User: How can a nanobody grip a site made mostly of strands, where greasy and aromatic side chains lie among acids and bases? The target is a DUF7718 family protein from Dermabacteraceae.

Target: MTAKPKPEQYTPPPQAACTVETTLVDIGDHLQIEIVQHIYRGKVVRFAIMLYYDDGSERLAEVSRIDTCHGAVHRHRMREGIGDTGETDIIQYIHVDGTEWDVVNSMYDYALDQMFDHAHEYFRRWKQ

Starting nanobody: EVQLVESGGGLVQAGGSLRLSCVASGIIFRLIDMAWYRQPPGNERDWVATINNGGPFYADSVKGRFTVSRDNAKNTLYLQMNSLEPEDTATYYCWDKNLMIWGQGTLVTVSS

In silico complex, binder last:
């Protein structure tokens, strides 16, 4: 391993090498969860999980988002009327040390559990 | 499978106009936060325009000449390019933020 150089940022395999899959799950109460995966060699190498609220308009409002970006897994904070507040919580850095794909897959499972287990809580906070 | 496909590129003389389209297809399609980027020959990919619920936003170099719009009924994003200049020559790419995918690009060549 090299000494104290500038940090390497995780870069997933290129889109052309991945299968991109999306799933939409209606969880009731006008809430839907969209799950987006980029899959390379049987592993999730990039993901986004979005919670949407359908208020009967033409637009779905984004309530919450957990994704892989900028070398980390983030939860993005959204507010009704504002959208993305710019506030994020870093859940897990993805270090480039040979374990990065295992970390992303483990965090994908965690993010799914968080979104499905806490969707109504995220919605309530978003409404305030 | 979810895909973005750009079209409408081609050769045009300086001062001319082109309209680019980006058609999104697949099981579930959402035009919430999308953007146009361009990659001039031998250069990095540059942001051109974004459209989301907060409105359209433009890079300074195209403001007033380019207009981004969307048609949700057709699952299509548009870029209207007017007053084209040779420096607008690039491959233009559509980007969907939620799906984290790019289209394959459409080449625009502006001759002097």
């Amino acid at each position: 391993m090299t000494a104290k150089p500038k940090p390497e940022q995780y870069t997933p395999p290129p889109q052309a090498a991945c299968t991109v899959e999306t799933t939409l799950v209606d969880i009731g109460d006008h809430l839907q969860i969209e799950i987006v995966q980029h899959i390379y060699r049987g592993k999730v190498v990039r993901f986004a999980i979005m919670l949407y609220y359908d208020d009967g308009s033409e637009r779905l409002a984004e309530v919450s988002r957990i994704d892989t970006c900028h070398g980390a897994v983030h939860r993005h904070r959204m507010r009704e009327g504002i959208g993305d507040t710019g506030e994020t919580d870093i859940i897990q850095y993805i270090h480039v040390d040979g374990t990065e794909w295992d970390v992303v897959n483990s965090m994908y499972d965690y993010a799914l559990d968080q979104m499905f287990d806490h969707a109504h809580e995220y919605f309530r906070r978003w409404k305030q | 499978e979810v895909q973005l496909v750009e079209s409408g590129g081609g050769l045009v003389q300086a001062g001319g106009s082109l309209r680019l389209s980006c058609v999104a297809s697949g099981i579930i399609f959402r035009l919430i936060d999308m953007a146009w980027y361009r990659q001039p020959p031998g250069n990095e990919r540059d942001w051109v325009a974004t459209i989301n619920n907060g409105g359209p936003f433009y890079a300074d170099s195209v403001k007033g000449r380019f207009t981004v719009s969307r048609d949700n009924a057709k699952n299509t994003l548009y870029l209207q390019m007017n007053s084209l200049e040779p420096e607008d020559t690039a491959t233009y790419y559509c980007w969907d933020k939620n799906l984290m995918i790019w289209g394959q690009g459409t080449l625009v060549t502006v001759s002097s």

Expert: It has to cover the greasy patches while finding partners for the polar groups around them. Initially, the binder's CDR1 loop lies against target L24, Y52 and L60, and its CDR3 reaches from target V20 to R65. Numbering is sequential along each chain, not an antibody scheme. Swaps are always in the binder, and the template is the best design so far. All structures and outcomes here are model predictions, untested by experiment.

User: Suppose F29->S, G54->D and L99->R are introduced. F29 and G54 have no steady contacts, and L99's backbone hydrogen-bonds to target H38. What happens to predicted binding?

Expert: It improves, and this variant becomes the template. R99 keeps the backbone bond, packs on target V36 and forms a salt bridge with E34. S29 hydrogen-bonds to target E34 and touches Y52, while binder D54 only grazes target I82. Pairing the acidic E34 plausibly helps, though no swap is isolated.

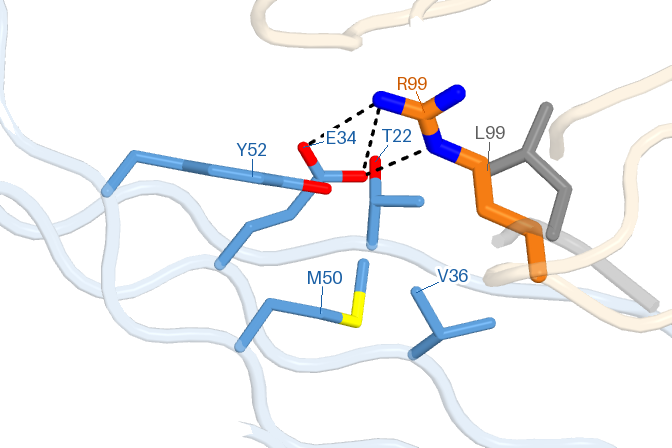
L99->R near target E34 and V36, with the old side chain gray, the new one orange and target residues blue. Here and below, any dashes link polar atoms that lie close in one sampled model; the text counts only contacts that most of the models share.

User: Binder D54 grazes target I82, N98 hydrogen-bonds to target Y52, E62 and R65, and I101 packs on target Q15 and V20. With D54->G, N98->M and I101->A, would predicted binding stay the same?

Expert: No, it drops sharply, and the model cannot place the binder reliably. Methionine lacks the amide's hydrogen bonds and alanine covers less surface, so either could be responsible.

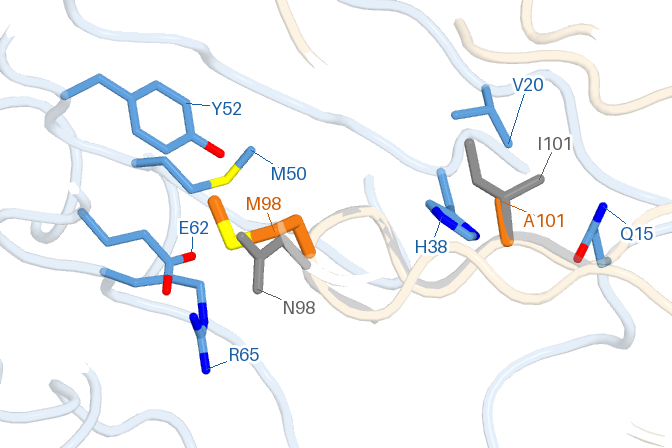
N98->M and I101->A on the template's pose, near target V20, Y52, E62 and R65.

User: Is a variant with I27->R, I32->N and R99->P a stronger or weaker candidate? I27 touches target T22 and L24, I32 packs on target Y52, L60 and E62, and R99 holds target E34, V36 and H38.

Expert: Far weaker in the prediction, with no dependable pose. Proline has neither arginine's charge nor a backbone NH, and two greasy contacts turn polar, so several causes are plausible.

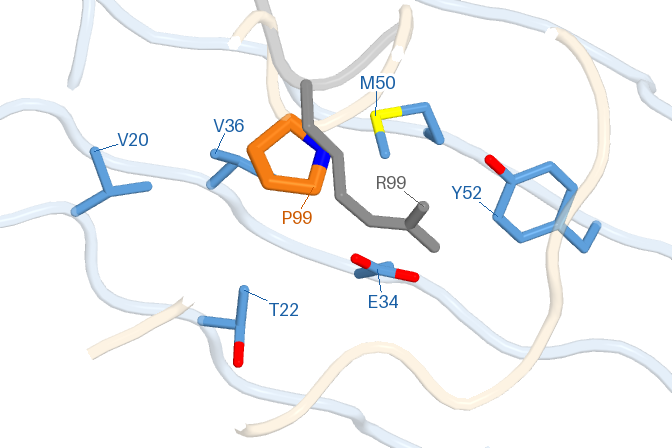
R99->P on the template's pose, near target E34 and V36.

User: Would I32->L, D33->N and F57->N be expected to raise or lower binding? Only I32 has steady contacts, with target Y52, L60 and E62.

Expert: Lower it greatly, most likely; no convincing complex emerges. Leucine's different branching might fit poorly, or the other swaps might disturb the loops, but the contacts don't settle it.

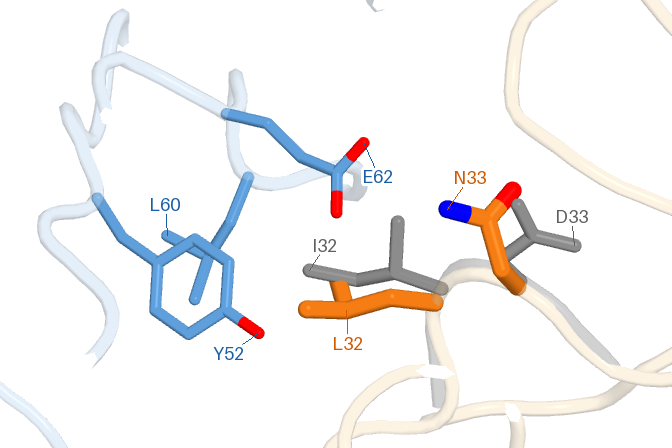
I32->L and D33->N on the template's pose, near target Y52, L60 and E62.

User: I28 brushes target L24 and E34, while N98 packs on target M50 and bonds to Y52, E62 and R65. In the model, do I28->T and N98->Q tighten or loosen the complex?

Expert: They tighten the modelled complex, giving a new template. T28 packs on target T22, and Q98 on target M50 and Y52. Binder K97 regains a backbone bond to target R65, although position 98 and S29 lose hydrogen bonds. Better packing may outweigh those losses.

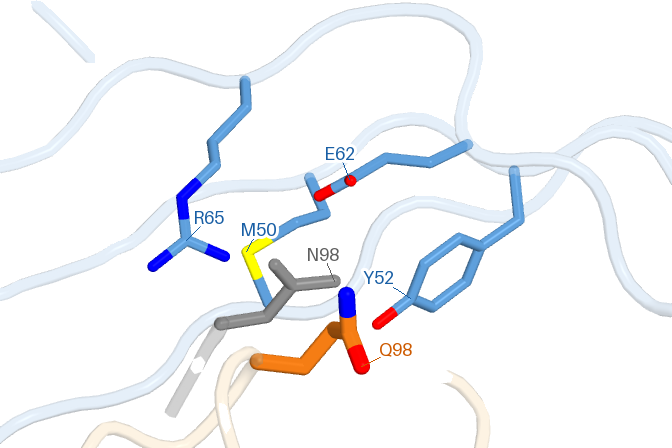
N98->Q among target M50, Y52, E62 and R65.

User: How do F57->Y and Q98->N look for binding? F57 has no steady contact, and Q98 rests on target M50 and Y52.

Expert: Unremarkable: predicted binding is about the same, so the template stays. Y57 makes no steady contact either, and N98 hydrogen-bonds to target Y52 and, through its backbone, R65. Either amide seems acceptable, so glutamine alone may not explain the previous gain.

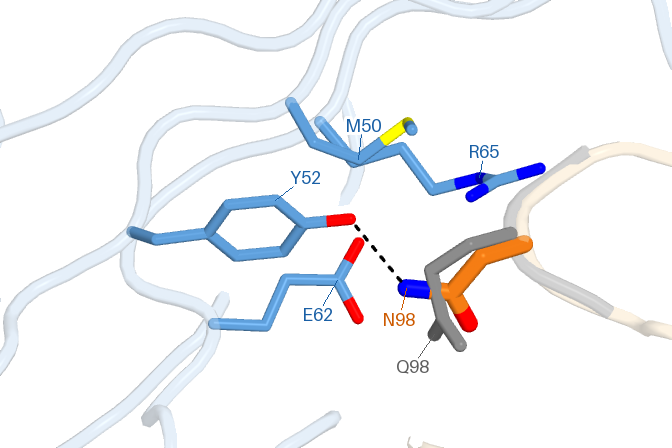
Q98->N among target M50, Y52, E62 and R65.

User: Suppose the swaps are S29->N, I32->P and I101->V. S29 packs on target L24, I32 on target Y52 and L60, and I101 on target Q15 and V20. What happens?

Expert: Predicted binding weakens greatly. None of the new residues holds a steady contact. Proline may distort CDR1, and valine may have too little reach.

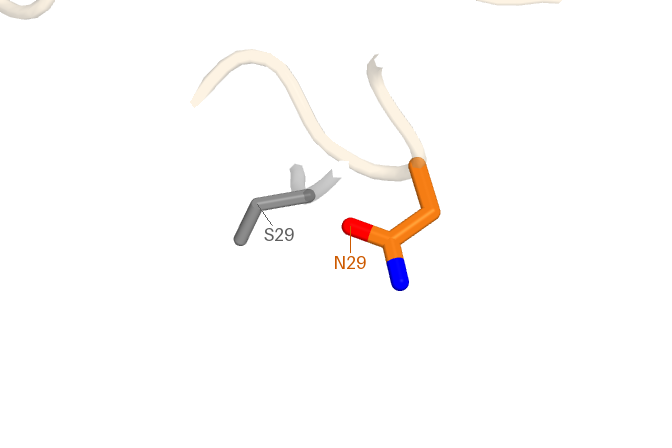
S29->N, with the old binder laid onto the new pose and no target residue close enough to draw.

User: R30 forms a salt bridge with target D54, bonds to E58's backbone and packs on L60. N53 contacts target R59 and L60, and Q98 target M50 and Y52. Would R30->Y, N53->T and Q98->I leave predicted binding unchanged?

Expert: No, it falls steeply, and the pose becomes uncertain. Tyrosine cannot replace arginine's charge, a plausible cost, though the other swaps also remove amides from the interface.

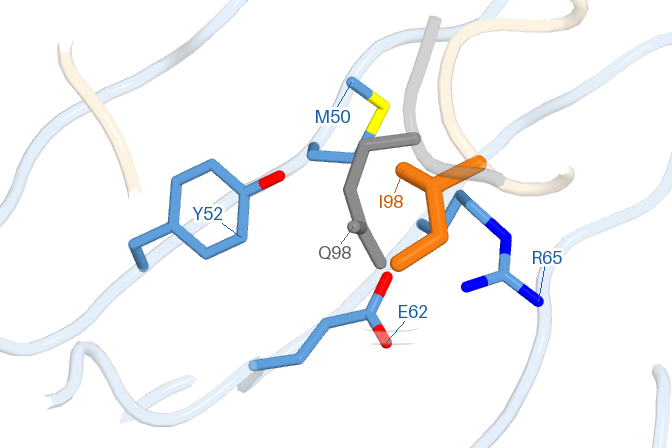
Q98->I near target M50, Y52, E62 and R65.

User: G26 grazes target T22, and T28 packs on it. Do G26->H and T28->W make a stronger or weaker candidate?

Expert: Much weaker, the model suggests. W28 packs on target T22 and L24, and H26 brushes target E34, but binder V2 loses its backbone pairing with target V20. The added bulk may push the binder's N-terminus off that strand.

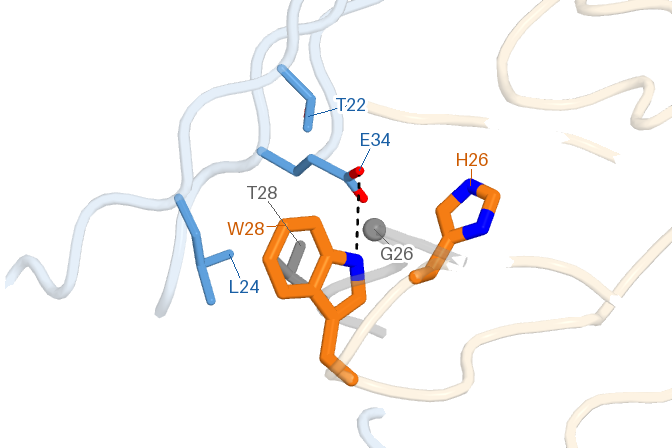
G26->H and T28->W near target T22, L24 and E34, with the old binder laid onto the new pose.

User: Relative to the template, should R30->Y with M100->L raise or lower predicted binding? R30 pairs with target D54, and M100 nestles against target H38, R46, F47 and A48.

Expert: Lower it markedly, with no trustworthy pose. Branched leucine may fit worse than flexible methionine, but losing R30's charge could be enough.

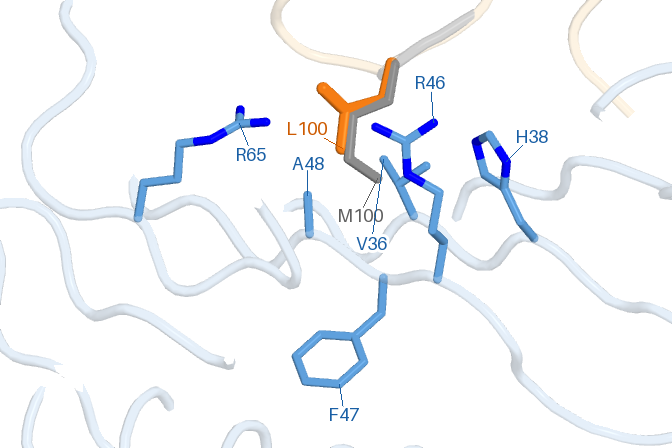
M100->L on the template's pose, near target H38, R46, F47 and A48.

User: S29 touches target L24, R30 pairs with target D54, and I101 covers target Q15 and V20. Do S29->R, R30->Y and I101->R tighten or loosen the modelled complex?

Expert: They loosen it severely in the model, leaving no settled arrangement. An arginine next door apparently cannot rescue this combination, and both new charges would face greasy side chains.

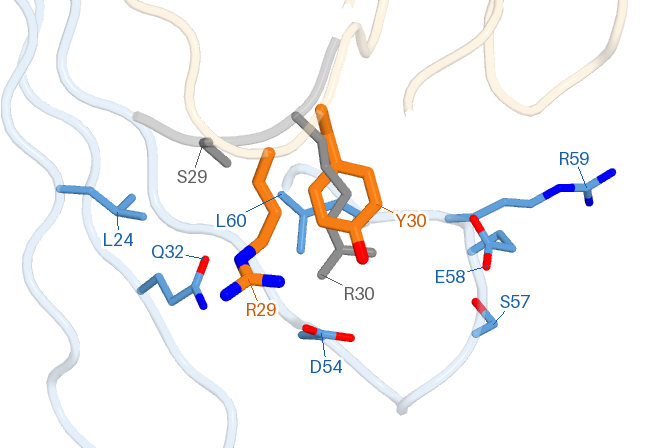
S29->R and R30->Y on the template's pose, near target L24, D54 and L60.

User: How do G26->Y and N53->D look? G26 skims target T22, while N53 packs on target R59 and bonds to L60's backbone.

Expert: Very poor; predicted binding deteriorates. The pose shifts, neither new residue keeps a steady contact, and binder V2 leaves target V20. Bulk at 26 may again interfere, and aspartate cannot donate a hydrogen bond as asparagine can.

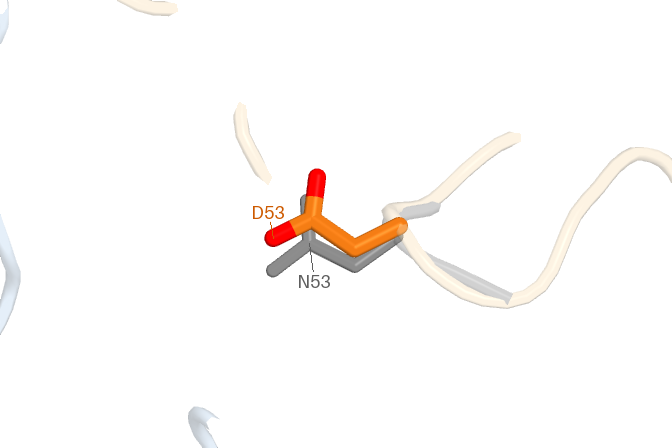
N53->D, with the old binder laid onto the new pose and no target residue close enough to draw.

User: Suppose R30->G and K97->I go in. R30 holds target D54, E58 and L60, and K97's backbone bonds to target R65. What follows?

Expert: Binding would probably weaken a great deal. The binder is modelled in a different pose, with G30 lacking steady contacts and I97 against target P13, Y40 and W101. Losing the arginine anchor may let it wander.

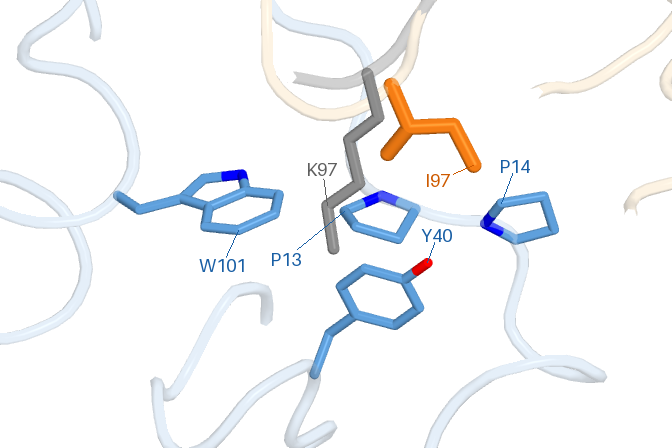
K97->I near target P13, Y40 and W101, with the old binder laid onto the new pose.

User: T28 packs on target T22, R30 pairs with target D54, and I101 rests on target Q15 and V20. With T28->L, R30->D and I101->Y, does predicted binding hold level?

Expert: No, it decreases drastically, and no reliable pose remains. Aspartate at 30 would face the target's acidic loop, a likely repulsion, though the larger residues may contribute.

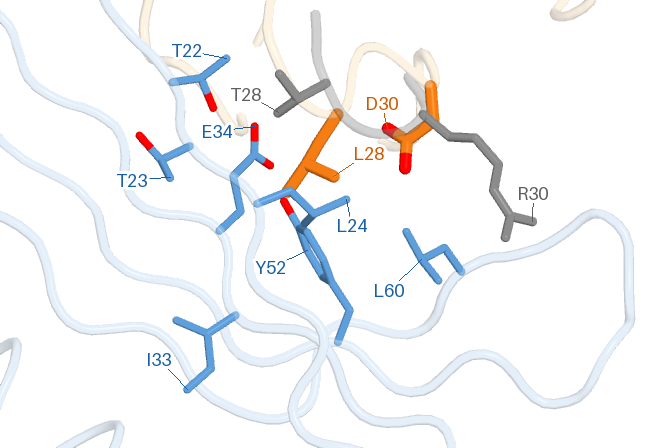
T28->L and R30->D on the template's pose, near target T22, L24 and L60.

User: D33 sits close to the like-charged target E62, and K97's backbone bonds to target R65. Do D33->N and K97->D give a stronger or weaker candidate?

Expert: Stronger, the prediction says, and it becomes the template. D97 keeps the backbone bond and adds a salt bridge with target R65. N33 has no steady contact but removes the charge beside target E62, and Q98 gains a hydrogen bond to target Y52. Better charge matching is the likely reason, though neither swap is isolated.

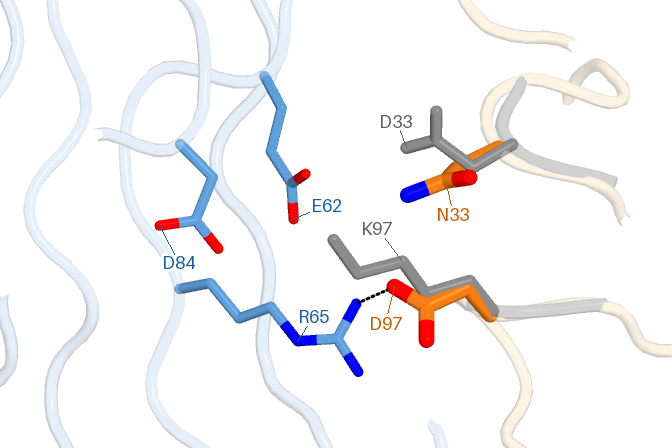
D33->N and K97->D near target E62, R65 and D84.

User: G26 and T28 lightly touch target T22, and M100 packs on target H38, R46, F47 and A48. Would G26->H, T28->M and M100->W be expected to raise or lower binding?

Expert: Lower it substantially, most likely. H26 and M28 make no steady contacts. W100 reaches target D67 and C69 but loses H38, and D97 lets go of target R65. The large ring may displace CDR3.

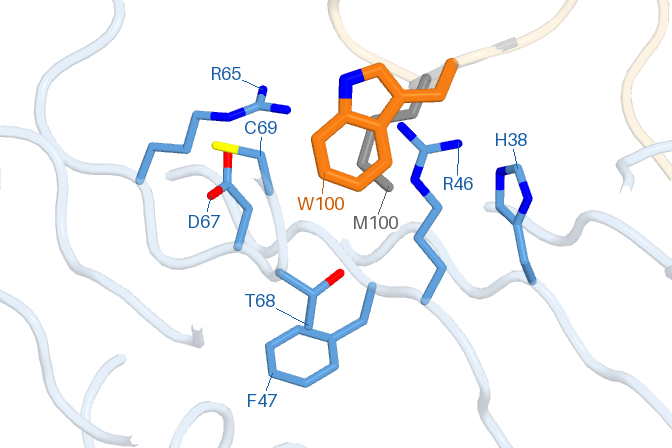
M100->W near target H38, R46, F47, D67 and C69.

User: In the model, do S29->T and M100->Y tighten or loosen the complex? S29 touches target L24, and M100 lies between target H38 and A48.

Expert: They loosen the modelled complex, though less drastically. T29 packs on target L24 and L60. Y100 keeps the backbone bond to target H38 and hydrogen-bonds to R65 and D67, but D97's salt bridge disappears. Tyrosine may compete for target R65.

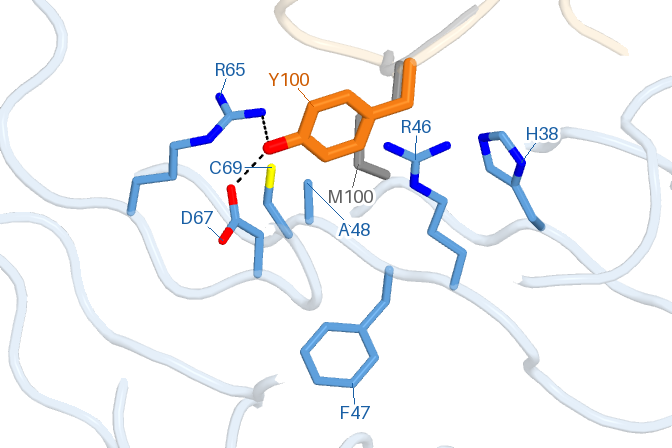
M100->Y near target H38, R46, R65 and D67.

User: Which design comes out best, and what does this target want?

Expert: The best carries I28->T, F29->S, D33->N, G54->D, K97->D, N98->Q and L99->R. It is predicted to bind far better than the start, with a confidently modelled interface.

Final nanobody: EVQLVESGGGLVQAGGSLRLSCVASGITSRLINMAWYRQPPGNERDWVATINNDGPFYADSVKGRFTVSRDNAKNTLYLQMNSLEPEDTATYYCWDDQRMIWGQGTLVTVSS

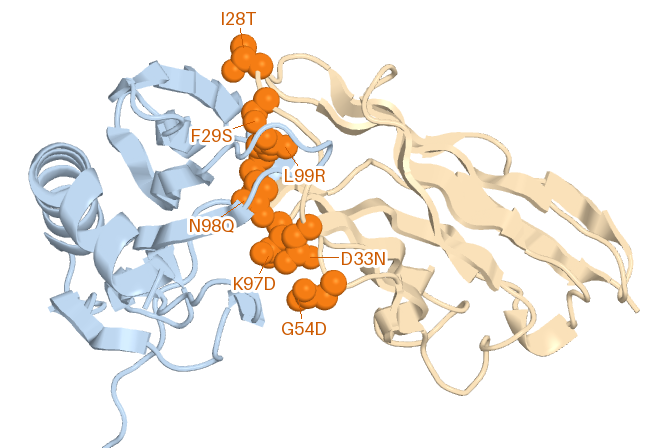
The final complex, with the target pale blue, the binder pale orange and side chains that differ from the start as orange spheres.

Because swaps come in groups, preferences at single positions are inferences. The predictions favor matched charges: binder R30 against target D54, D97 against target R65, R99 against target E34, and a neutral residue at 33 near target E62. They favor amides at binder 53, for the backbone of target L60, and at 98, beside target Y52.

For packing, they favor binder I32 on target Y52 and L60, flexible M100 against target H38 and A48, and I101 on target Q15 and V20. Backbone bonds complete the grip, from binder V2 to target V20, R99 and M100 to target H38, and W102 to target Q15.

They disfavor replacing binder R30, adding bulk at 26 or 28, putting proline in the contact loops, and placing aromatic rings at 100.